Reshaping a helical minibinder against an XRE family regulator

The surface this binder covers has two parts: a helical patch rich in arginines, with a short glycine-serine turn, and a proline-rich, acidic stretch nearer the end of the chain. Both belong to an XRE family transcriptional regulator from an Acidobacteriota bacterium.

Target sequence: MDDTVRRLVALCGIFAESTGRSISTVSRYATGSGETIARLRRGHAITTRRAERALRFLSDNWPEPVEWPADIPRPAVAPDPADEPDLPVPALGDGRDALSVEPLSSN

The binder has 78 residues and three helices, and starts as: SLDALKRAYNKTKRLYKAVGIENVLKAQDKMVERMKKAGYSEEEIYEAKEEFVDAAEDLREALRARIVALRRIIEELQ

Backbone model:
């Protein structure tokens, strides 16, 4: 069994146990299919691209009280840009001039 | 203009949230149900599921990169 496969299976197992979720659920979120981890356990392969994405998901979402295994390199946790606040912008159509002549404008 | 860049930043973040993993998986479930009704094999469905998520993650990566680039440009202009 490839070391990448062993690492993914181990990480998903710890994630599932620590969060109370099934392996199938963790597999679905980390890889896109609930069957992937089970297939890896049966000796199927995974592409490097898909394995790297799964590792990034597990690292970014790792349950905080649980220590990441020291023998598995952890991808750097990247800030989620979805968590950044919106930037303030003026409402469209603001800046009504002091000389306001708006009434006859249409379309 | 700086305001237009800020609007693009806010809009791109909303698009990124709209294609979050929860929504991607919901769309995938609908695709799988259509494939089952059309008589696709279990192996064909499995491969389609993986390809669907690969494409969705490519889009998410592009949107993430755009958000970061817009933020950098906005910071340089302020």
């Amino acid at each position: 069994m490839d070391d990448t496969v062993r690492r993914l299976v181990a990480l998903c197992g710890i994630f599932a146990e620590s969060t109370g979720r099934s392996i199938s659920t963790v597999s679905r979120y980390a890889t896109g299919s609930g069957e992937t981890i089970a297939r890896l356990r049966r000796g199927h392969a995974i592409t490097t691209r898909r394995a790297e994405r799964a590792l990034r998901f597990l690292s970014d979402n790792w349950p905080e009280p649980v220590e990441w295994p020291a023998d598995i390199p952890r991808p750097a946790v990247a800030p989620d840009p979805a968590d950044e606040p919106d930037l303030p912008v003026p409402a469209l159509g603001d800046g009504r001039d002091a000389l306001s002549v708006e009434p006859l404008s249409s379309n | 203009s700086l305001d237009a860049l800020k609007r693009a930043y806010n809009k791109t973040k909303r698009l990124y949230k709209a294609v979050g993993i929860e929504n991607v998986l919901k769309a995938q479930d609908k695709m799988v149900e259509r494939m089952k009704k059309a008589g696709y094999s279990e192996e064909e469905i499995y491969e389609a599921k993986e390809e669907f998520v690969d494409a969705a993650e490519d889009l998410r990566e592009a949107l993430r990169a755009r958000i970061v680039a817009l933020r950098r440009i906005i910071e340089e202009l302020q």

All structures and effects here are computed predictions, and none is confirmed by experiment. At each step, a script makes several replacements in the working design, meaning the best design so far. Residues are the binder's unless marked as the target's.

Step 1 makes p.Lys13Ser/p.Arg14Leu/p.Tyr16Phe/p.Glu57Leu. Lys13 forms a salt bridge with target Asp86 and hydrogen bonds to the backbone of target Glu84 and Pro85. Tyr16 rests on target Pro81 and Ala82, Glu57 on target Arg53, and Arg14 has no steady partner. Predicted binding is greatly reduced. Phe16 and Leu57 keep the packing, but Ser13 only grazes target Asp86, so the lost lysine is the likeliest cause.

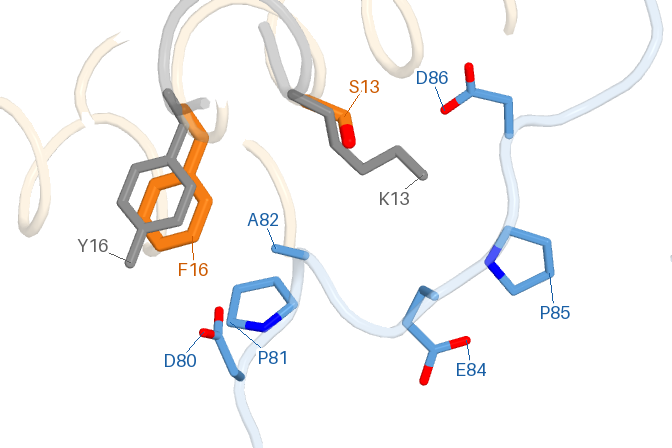
Replacements p.Lys13Ser/p.Tyr16Phe near target Pro81, Ala82 and Asp86, with old side chains gray, new ones orange and target residues blue. Dashes in these pictures mark polar contacts in a single prediction; the text counts only contacts that most of the models share.

Step 2 tries p.Lys17Phe/p.Glu43Tyr/p.Arg71Asn. Lys17 touches target Ala82, while Glu43 and Arg71 form salt bridges with target Arg39 and Glu84, respectively. The modelled interaction gets weaker. Phe17 keeps its contact, but neither Tyr43 nor Asn71 holds on to the target, which points to the missing charge pairs.

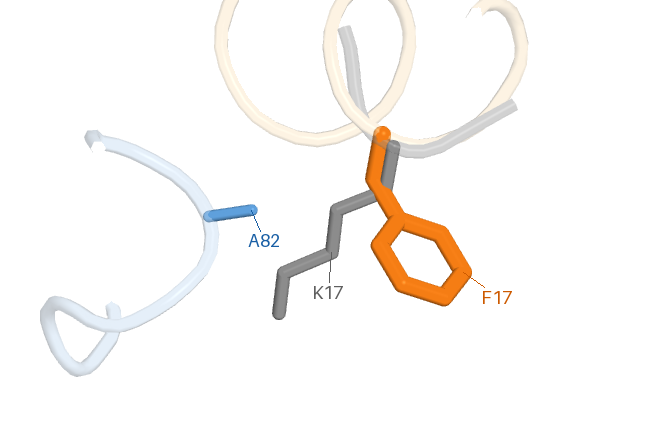
Replacement p.Lys17Phe beside target Ala82.

In step 3, p.Lys13Val/p.Glu43Arg/p.Asp54Gly changes the partners of target Asp86 and Arg39, along with Asp54, which pairs with target Arg50 and Arg53. This is predicted to be strongly deleterious. The binder cannot be placed reliably, so its contacts are unknown. Removing salt bridges while setting arginine against arginine is a plausible cause.

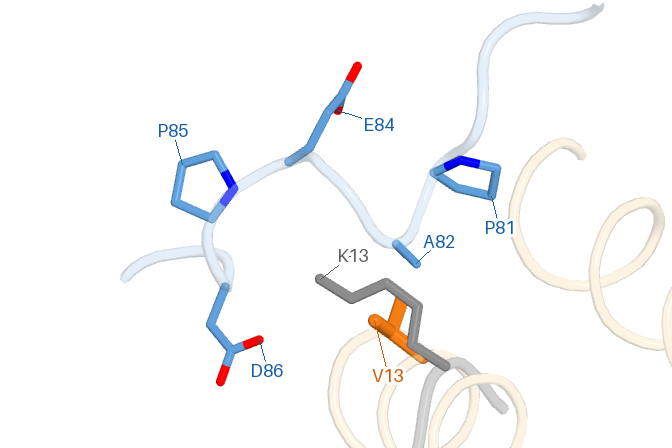
Replacement p.Lys13Val with target Glu84, Pro85 and Asp86.

Step 4 brings p.Tyr16Met/p.Lys49Asn/p.Glu57Tyr. Tyr16 covers target Pro81 and Ala82, Lys49 touches target Ser33 and pairs with target Glu35, and Glu57 lies against target Arg53. Predicted affinity is lower. Tyr57 keeps its contact, but Met16 loses target Pro81 and Asn49 only brushes target Gly32. Aromatic rings pack well on proline, so both the lost ring and the lost lysine may matter.

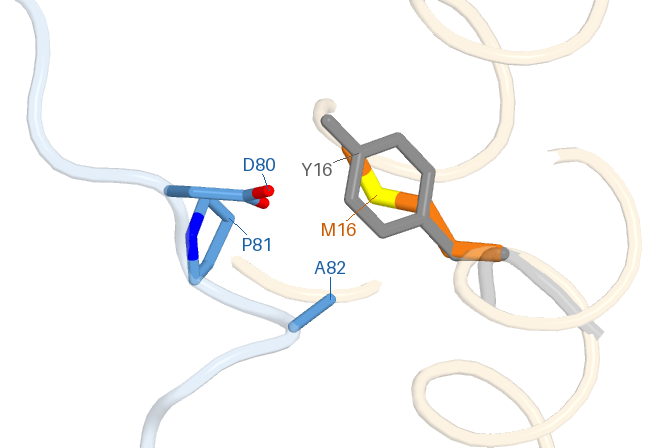
Replacement p.Tyr16Met near target Asp80, Pro81 and Ala82.

Step 5, p.Tyr9Phe/p.Gln28Phe, alters side chains that hydrogen bond to target Glu84 and the backbone of target Gly32, respectively. The pair is expected to hurt. Both phenylalanines pack against those partners but cannot hydrogen bond, and Glu22 and Glu50 lose hydrogen bonds too. A bulky ring at the target's turn may be unsettling its neighbours.

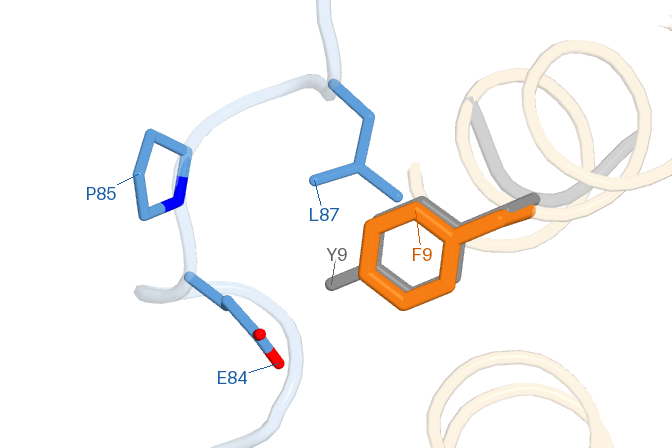
Replacement p.Tyr9Phe with target Glu84, Pro85 and Leu87.

Step 6 makes p.Ile21Ser/p.Asp29Leu in the second helix, where Ile21 leans on target Tyr29 and Asp29 pairs with target Arg28. Predicted binding is reduced. Neither new residue keeps a steady contact, and Glu22 also lets go of target Tyr29, suggesting that this helix loosens its hold.

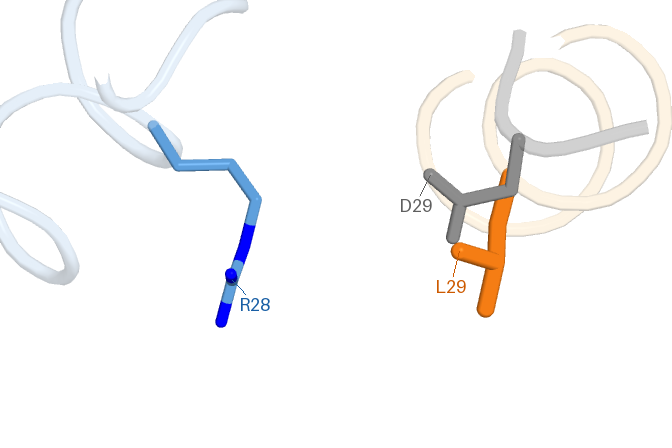
Replacement p.Asp29Leu beside target Arg28.

Step 7 combines p.Tyr9Asn/p.Ile21Leu/p.Leu25Tyr/p.Arg64Lys. Tyr9 bonds to target Glu84, Ile21 and Leu25 share target Tyr29, Leu25 also meets target Arg28, and Arg64 bonds to the backbone of target Pro79. The modelled interaction gets much weaker. Tyr25 adds hydrogen bonds to the target backbone, but Leu21 disengages, and Asn9 and Lys64 lose their predecessors' bonds. Those losses, or the bulk of Tyr25, may outweigh the additions.

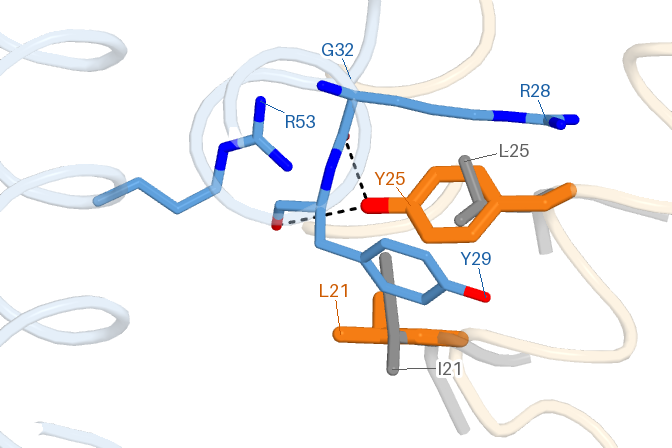
Replacements p.Ile21Leu/p.Leu25Tyr near target Arg28, Tyr29 and Gly32.

Step 8 is p.Asp3Val/p.Leu25Glu/p.Glu50Arg. Asp3 touches target Pro90, Leu25 sits on target Arg28 and Tyr29, and Glu50 bonds to target Thr36 and Arg50. Predicted affinity is far lower. No dependable arrangement of the complex emerges, perhaps because a charge replaces a hydrophobic contact and the new arginine would repel target Arg50.

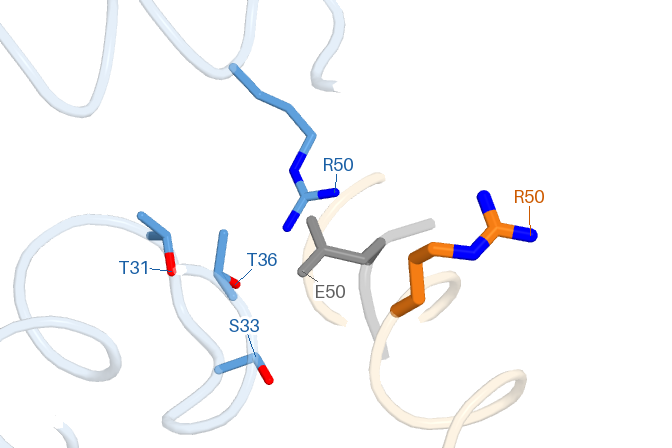
Replacement p.Glu50Arg with target Thr36 and Arg50.

Step 9 makes p.Val53Trp/p.Asp54Gln in the third helix. Val53 touches target Gly32, and Asp54 pairs with target Arg50 and Arg53. Predicted binding is improved, and both replacements enter the working design. Trp53 covers target Thr31 and Gly32 and hydrogen bonds to the former's backbone, while Gln54 stays against both arginines without salt bridges. Tryptophan plausibly suits the backbone that a glycine leaves exposed, though its effect is not isolated.

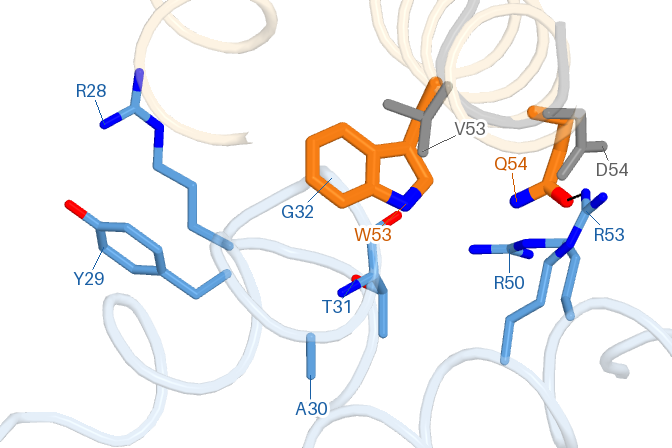
Replacements p.Val53Trp/p.Asp54Gln near target Thr31, Gly32, Arg50 and Arg53.

Step 10 tries p.Arg7Ile/p.Glu22Phe/p.Gln54Glu. Arg7 contacts target Val89, Pro90 and Leu92, while Glu22 and Gln54 hydrogen bond to target Tyr29 and Arg53, respectively. The set is predicted to be neutral and is not kept. Glu54 restores the salt bridges, but Ile7 and Phe22 offer only packing, so gains and losses may cancel.

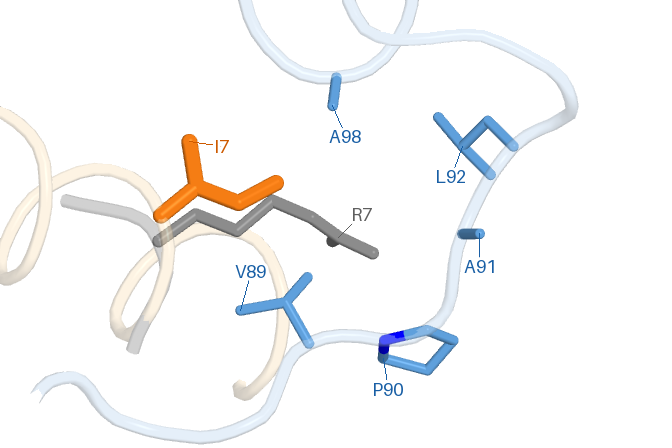
Replacement p.Arg7Ile with target Val89, Pro90 and Leu92.

In step 11, p.Lys49Leu/p.Arg64Gln replaces hydrogen bond donors to target Ser33 and the backbone of target Pro79. This is predicted to be deleterious. Leu49 merely skims the target's turn, and Gln64 keeps only its packing on target Pro81. Both sites seem to benefit from a long polar side chain.

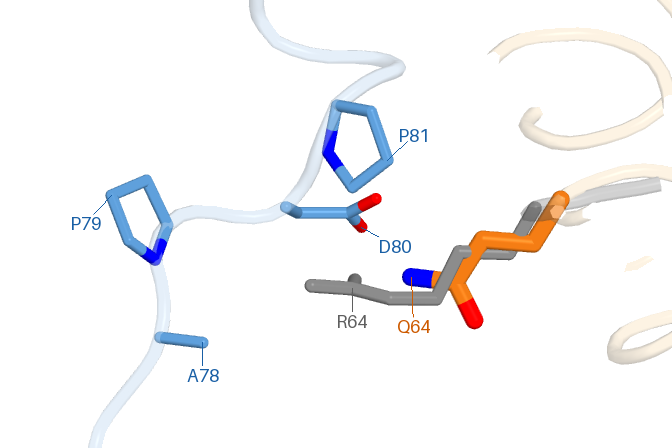
Replacement p.Arg64Gln near target Pro79 and Pro81.

Step 12 brings p.Tyr46Phe/p.Gln54Asp/p.Glu57Met. Tyr46 lies across target Ser33, Glu35 and Arg39 and bonds to target Thr36. Gln54 meets target Arg50 and Arg53, and Glu57 touches the latter. The modelled interaction gets stronger, and all three are carried forward. Asp54 forms salt bridges with target Arg49 and Arg50, Phe46 stays on target Glu35 and Arg39, and Met57 lines target Arg53. The restored charge may contribute, as may the more hydrophobic packing.

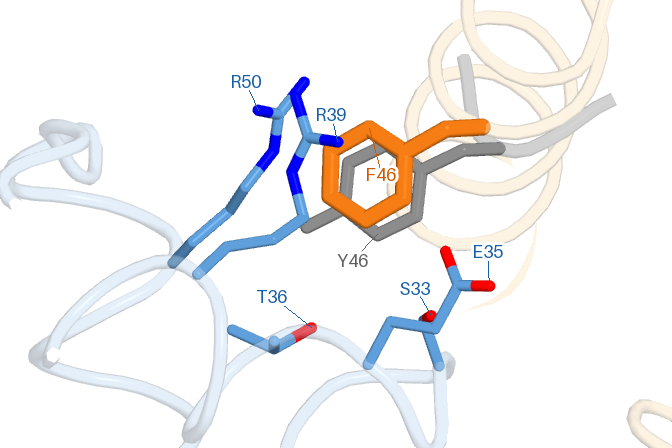
Replacement p.Tyr46Phe with target Ser33, Glu35, Thr36 and Arg39.

Step 13 is p.Asp3Asn/p.Val24Ile/p.Gln28Ile/p.Ala38Lys. Asp3 touches target Pro90, Gln28 bonds to the backbone of target Gly32, and the other two have no steady target partner. Predicted affinity is higher, making this the working design. Asn3 keeps its contact and Ile28 only grazes target Gly32, against which Leu25 now settles. These small shifts do not clearly explain the gain.

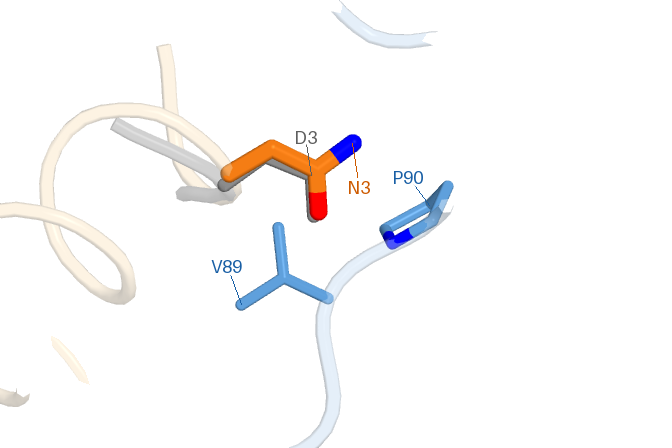
Replacement p.Asp3Asn beside target Val89 and Pro90.

Step 14 makes p.Leu25Gly/p.Glu42Asp/p.Asp54Asn. Leu25 covers target Arg28, Tyr29 and Gly32, Glu42 brushes target Arg39, and Asp54 pairs with target Arg50. The combination is expected to hurt badly. Gly25 and Asn54 make only faint contact, Asp42 makes none, and Glu22 leaves target Tyr29. Glycine removes the packing side chain and tends to destabilize helices, probably compounding the lost salt bridge.

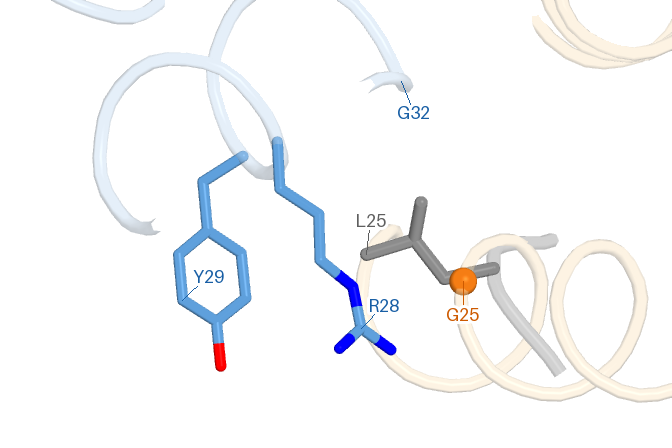
Replacement p.Leu25Gly near target Arg28, Tyr29 and Gly32.

Step 15 combines p.Asn3Gly/p.Lys17Ser/p.Glu50Lys/p.Asp54Pro. Asn3 and Lys17 touch target Pro90 and Ala82, respectively, and both acids pair with target Arg50. Predicted binding is sharply reduced. Gly3 and Ser17 hardly reach the target, Lys50 puts a positive charge beside target Arg50, and Pro54 contacts target Arg49. Repulsion and a proline within a helix are both likely costs.

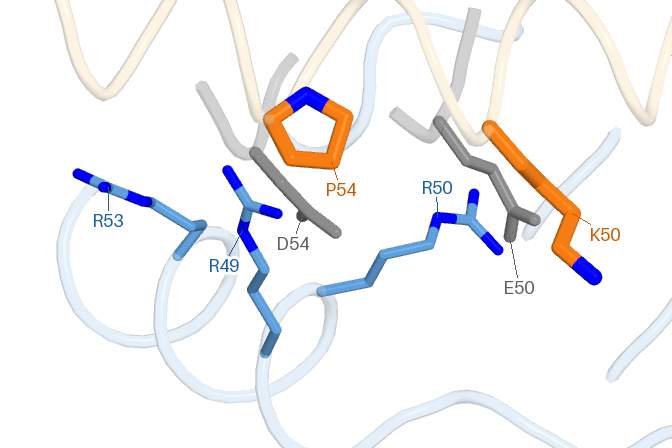
Replacements p.Glu50Lys/p.Asp54Pro with target Arg49, Arg50 and Arg53.

Step 16 tries p.Tyr9Met/p.Glu50Ala. Tyr9 bonds to target Glu84 and rests on target Leu87, while Glu50 pairs with target Arg50. Predicted binding is essentially unchanged, so the working design stays. Met9 retains the leucine contact, and although Ala50 scarcely reaches target Arg50, Glu47 takes over the salt bridge. That neighbouring acid may cushion the loss.

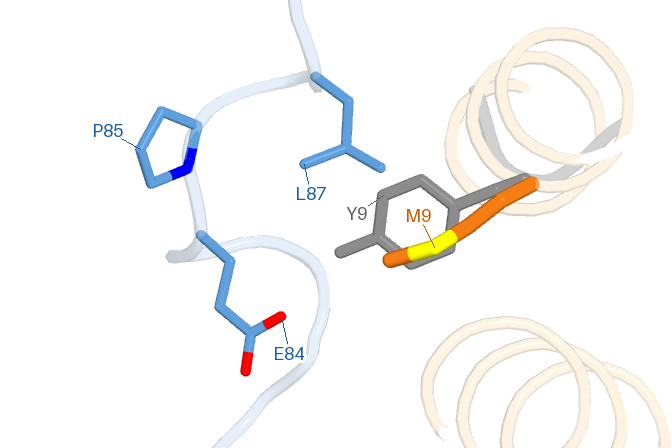
Replacement p.Tyr9Met near target Glu84, Pro85 and Leu87.

Step 17 brings p.Ile28Asn/p.Phe46His/p.Lys49Arg/p.Met57Glu. Ile28 grazes target Gly32, Phe46 spans target Ser33, Glu35 and Arg39, Lys49 bonds to target Ser33, and Met57 lines target Arg53. Predicted affinity is much lower. Asn28 and His46 gain hydrogen bonds and Glu57 keeps its contact, but the binder's Arg49 approaches target Arg28, while Trp53 and Arg64 lose their bonds to the target backbone. Repulsion near the turn may be partly responsible.

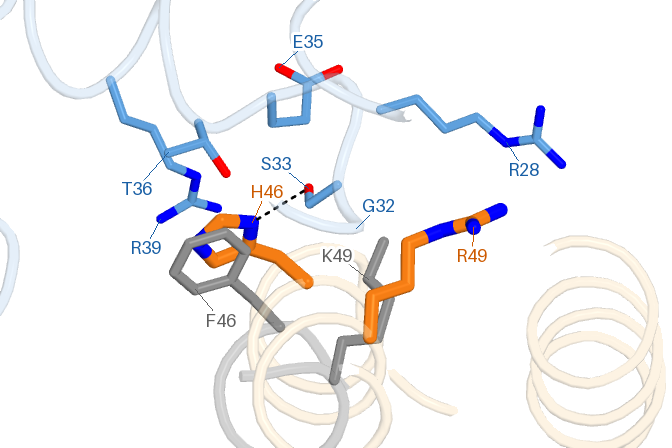
Replacements p.Phe46His/p.Lys49Arg with target Arg28, Ser33, Glu35 and Arg39.

In step 18, p.Asn10Leu/p.Glu22Asp changes residues that hydrogen bond to the backbone of target Leu87 and to target Tyr29, respectively. The pair is predicted to be neutral and is left behind. Asp22 keeps its bond, whereas Leu10 only packs against target Asp86. New hydrogen bonds from Lys6 and Tyr16 may offset what positions 7 and 10 lose.

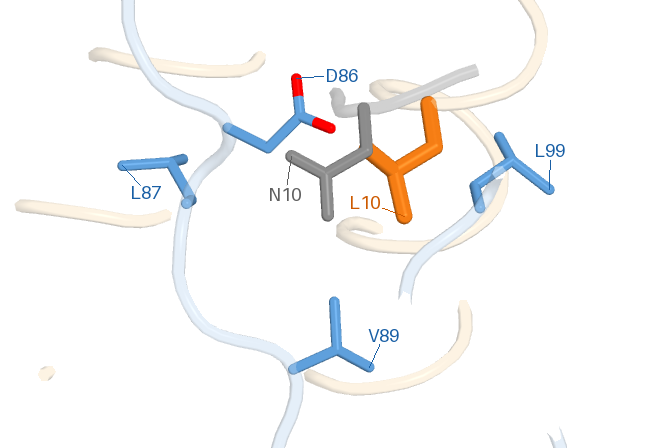
Replacement p.Asn10Leu near target Asp86, Leu87 and Val89.

Step 19 is p.Asp29Leu/p.Glu43Val/p.Glu50Asp/p.Asp54Asn. Asp29 pairs with target Arg28, Glu43 with target Arg39, and the other two with target Arg50. The modelled interaction gets far weaker. Of the four, only Asp50 keeps a salt bridge, and Phe46 and Lys49 lose some packing. Stripping so much negative charge from opposite the arginines is the probable cause.

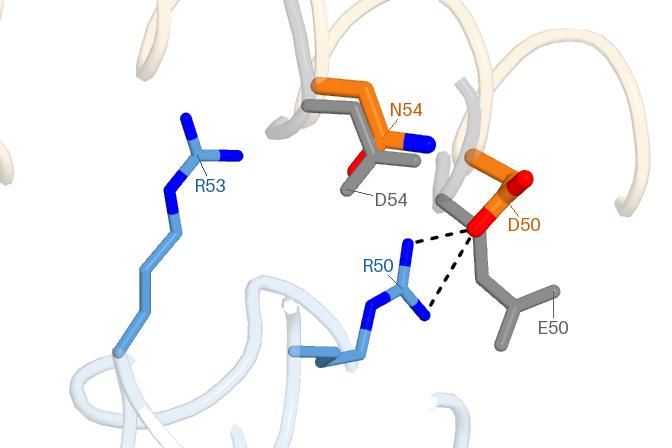
Replacements p.Glu50Asp/p.Asp54Asn beside target Arg50 and Arg53.

The best design overall is the one from step 13, with predicted binding greatly improved over the start and a confidently modelled interface. It carries p.Asp3Asn/p.Val24Ile/p.Gln28Ile/p.Ala38Lys/p.Tyr46Phe/p.Val53Trp/p.Glu57Met, with position 54 back at its original aspartate.

Final sequence: SLNALKRAYNKTKRLYKAVGIENILKAIDKMVERMKKKGYSEEEIFEAKEEFWDAAMDLREALRARIVALRRIIEELQ

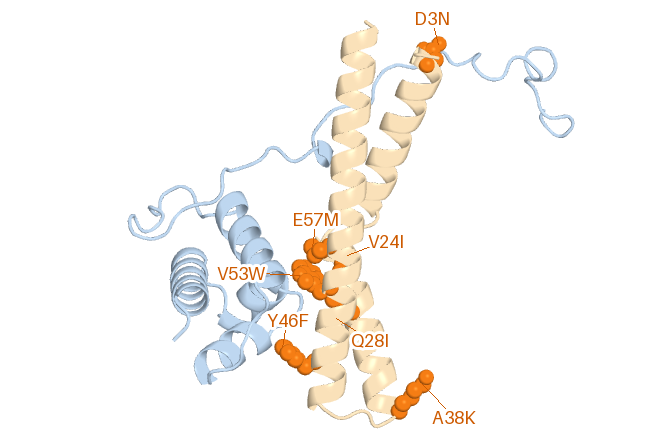
The final complex, with the target pale blue, the binder pale orange and side chains that differ from the start as orange spheres.

Against the helical patch, the predictions favor acids facing the target's arginines: Asp29 for target Arg28, Glu43 for target Arg39, Glu50 and Asp54 for target Arg50, and Asp58 and Glu61 for target Arg49, Arg53 and Arg56. Around the turn they favor hydrophobic packing from Leu25, Phe46 and Trp53, with Lys49 donating a hydrogen bond. Along the acidic, proline-rich stretch, they favor long basic side chains at 13, 64 and 71, and an aromatic ring at 16.

Because replacements always come in groups, these preferences are inferences. Positions 7, 9, 10 and 22 appear to allow some variation, and a single acid at 50 or 54 can go when other contacts compensate. The predictions argue against positive charge at 50, arginine at 49, proline at 54, giving up Leu25 or Lys13, and removing several salt bridges at once.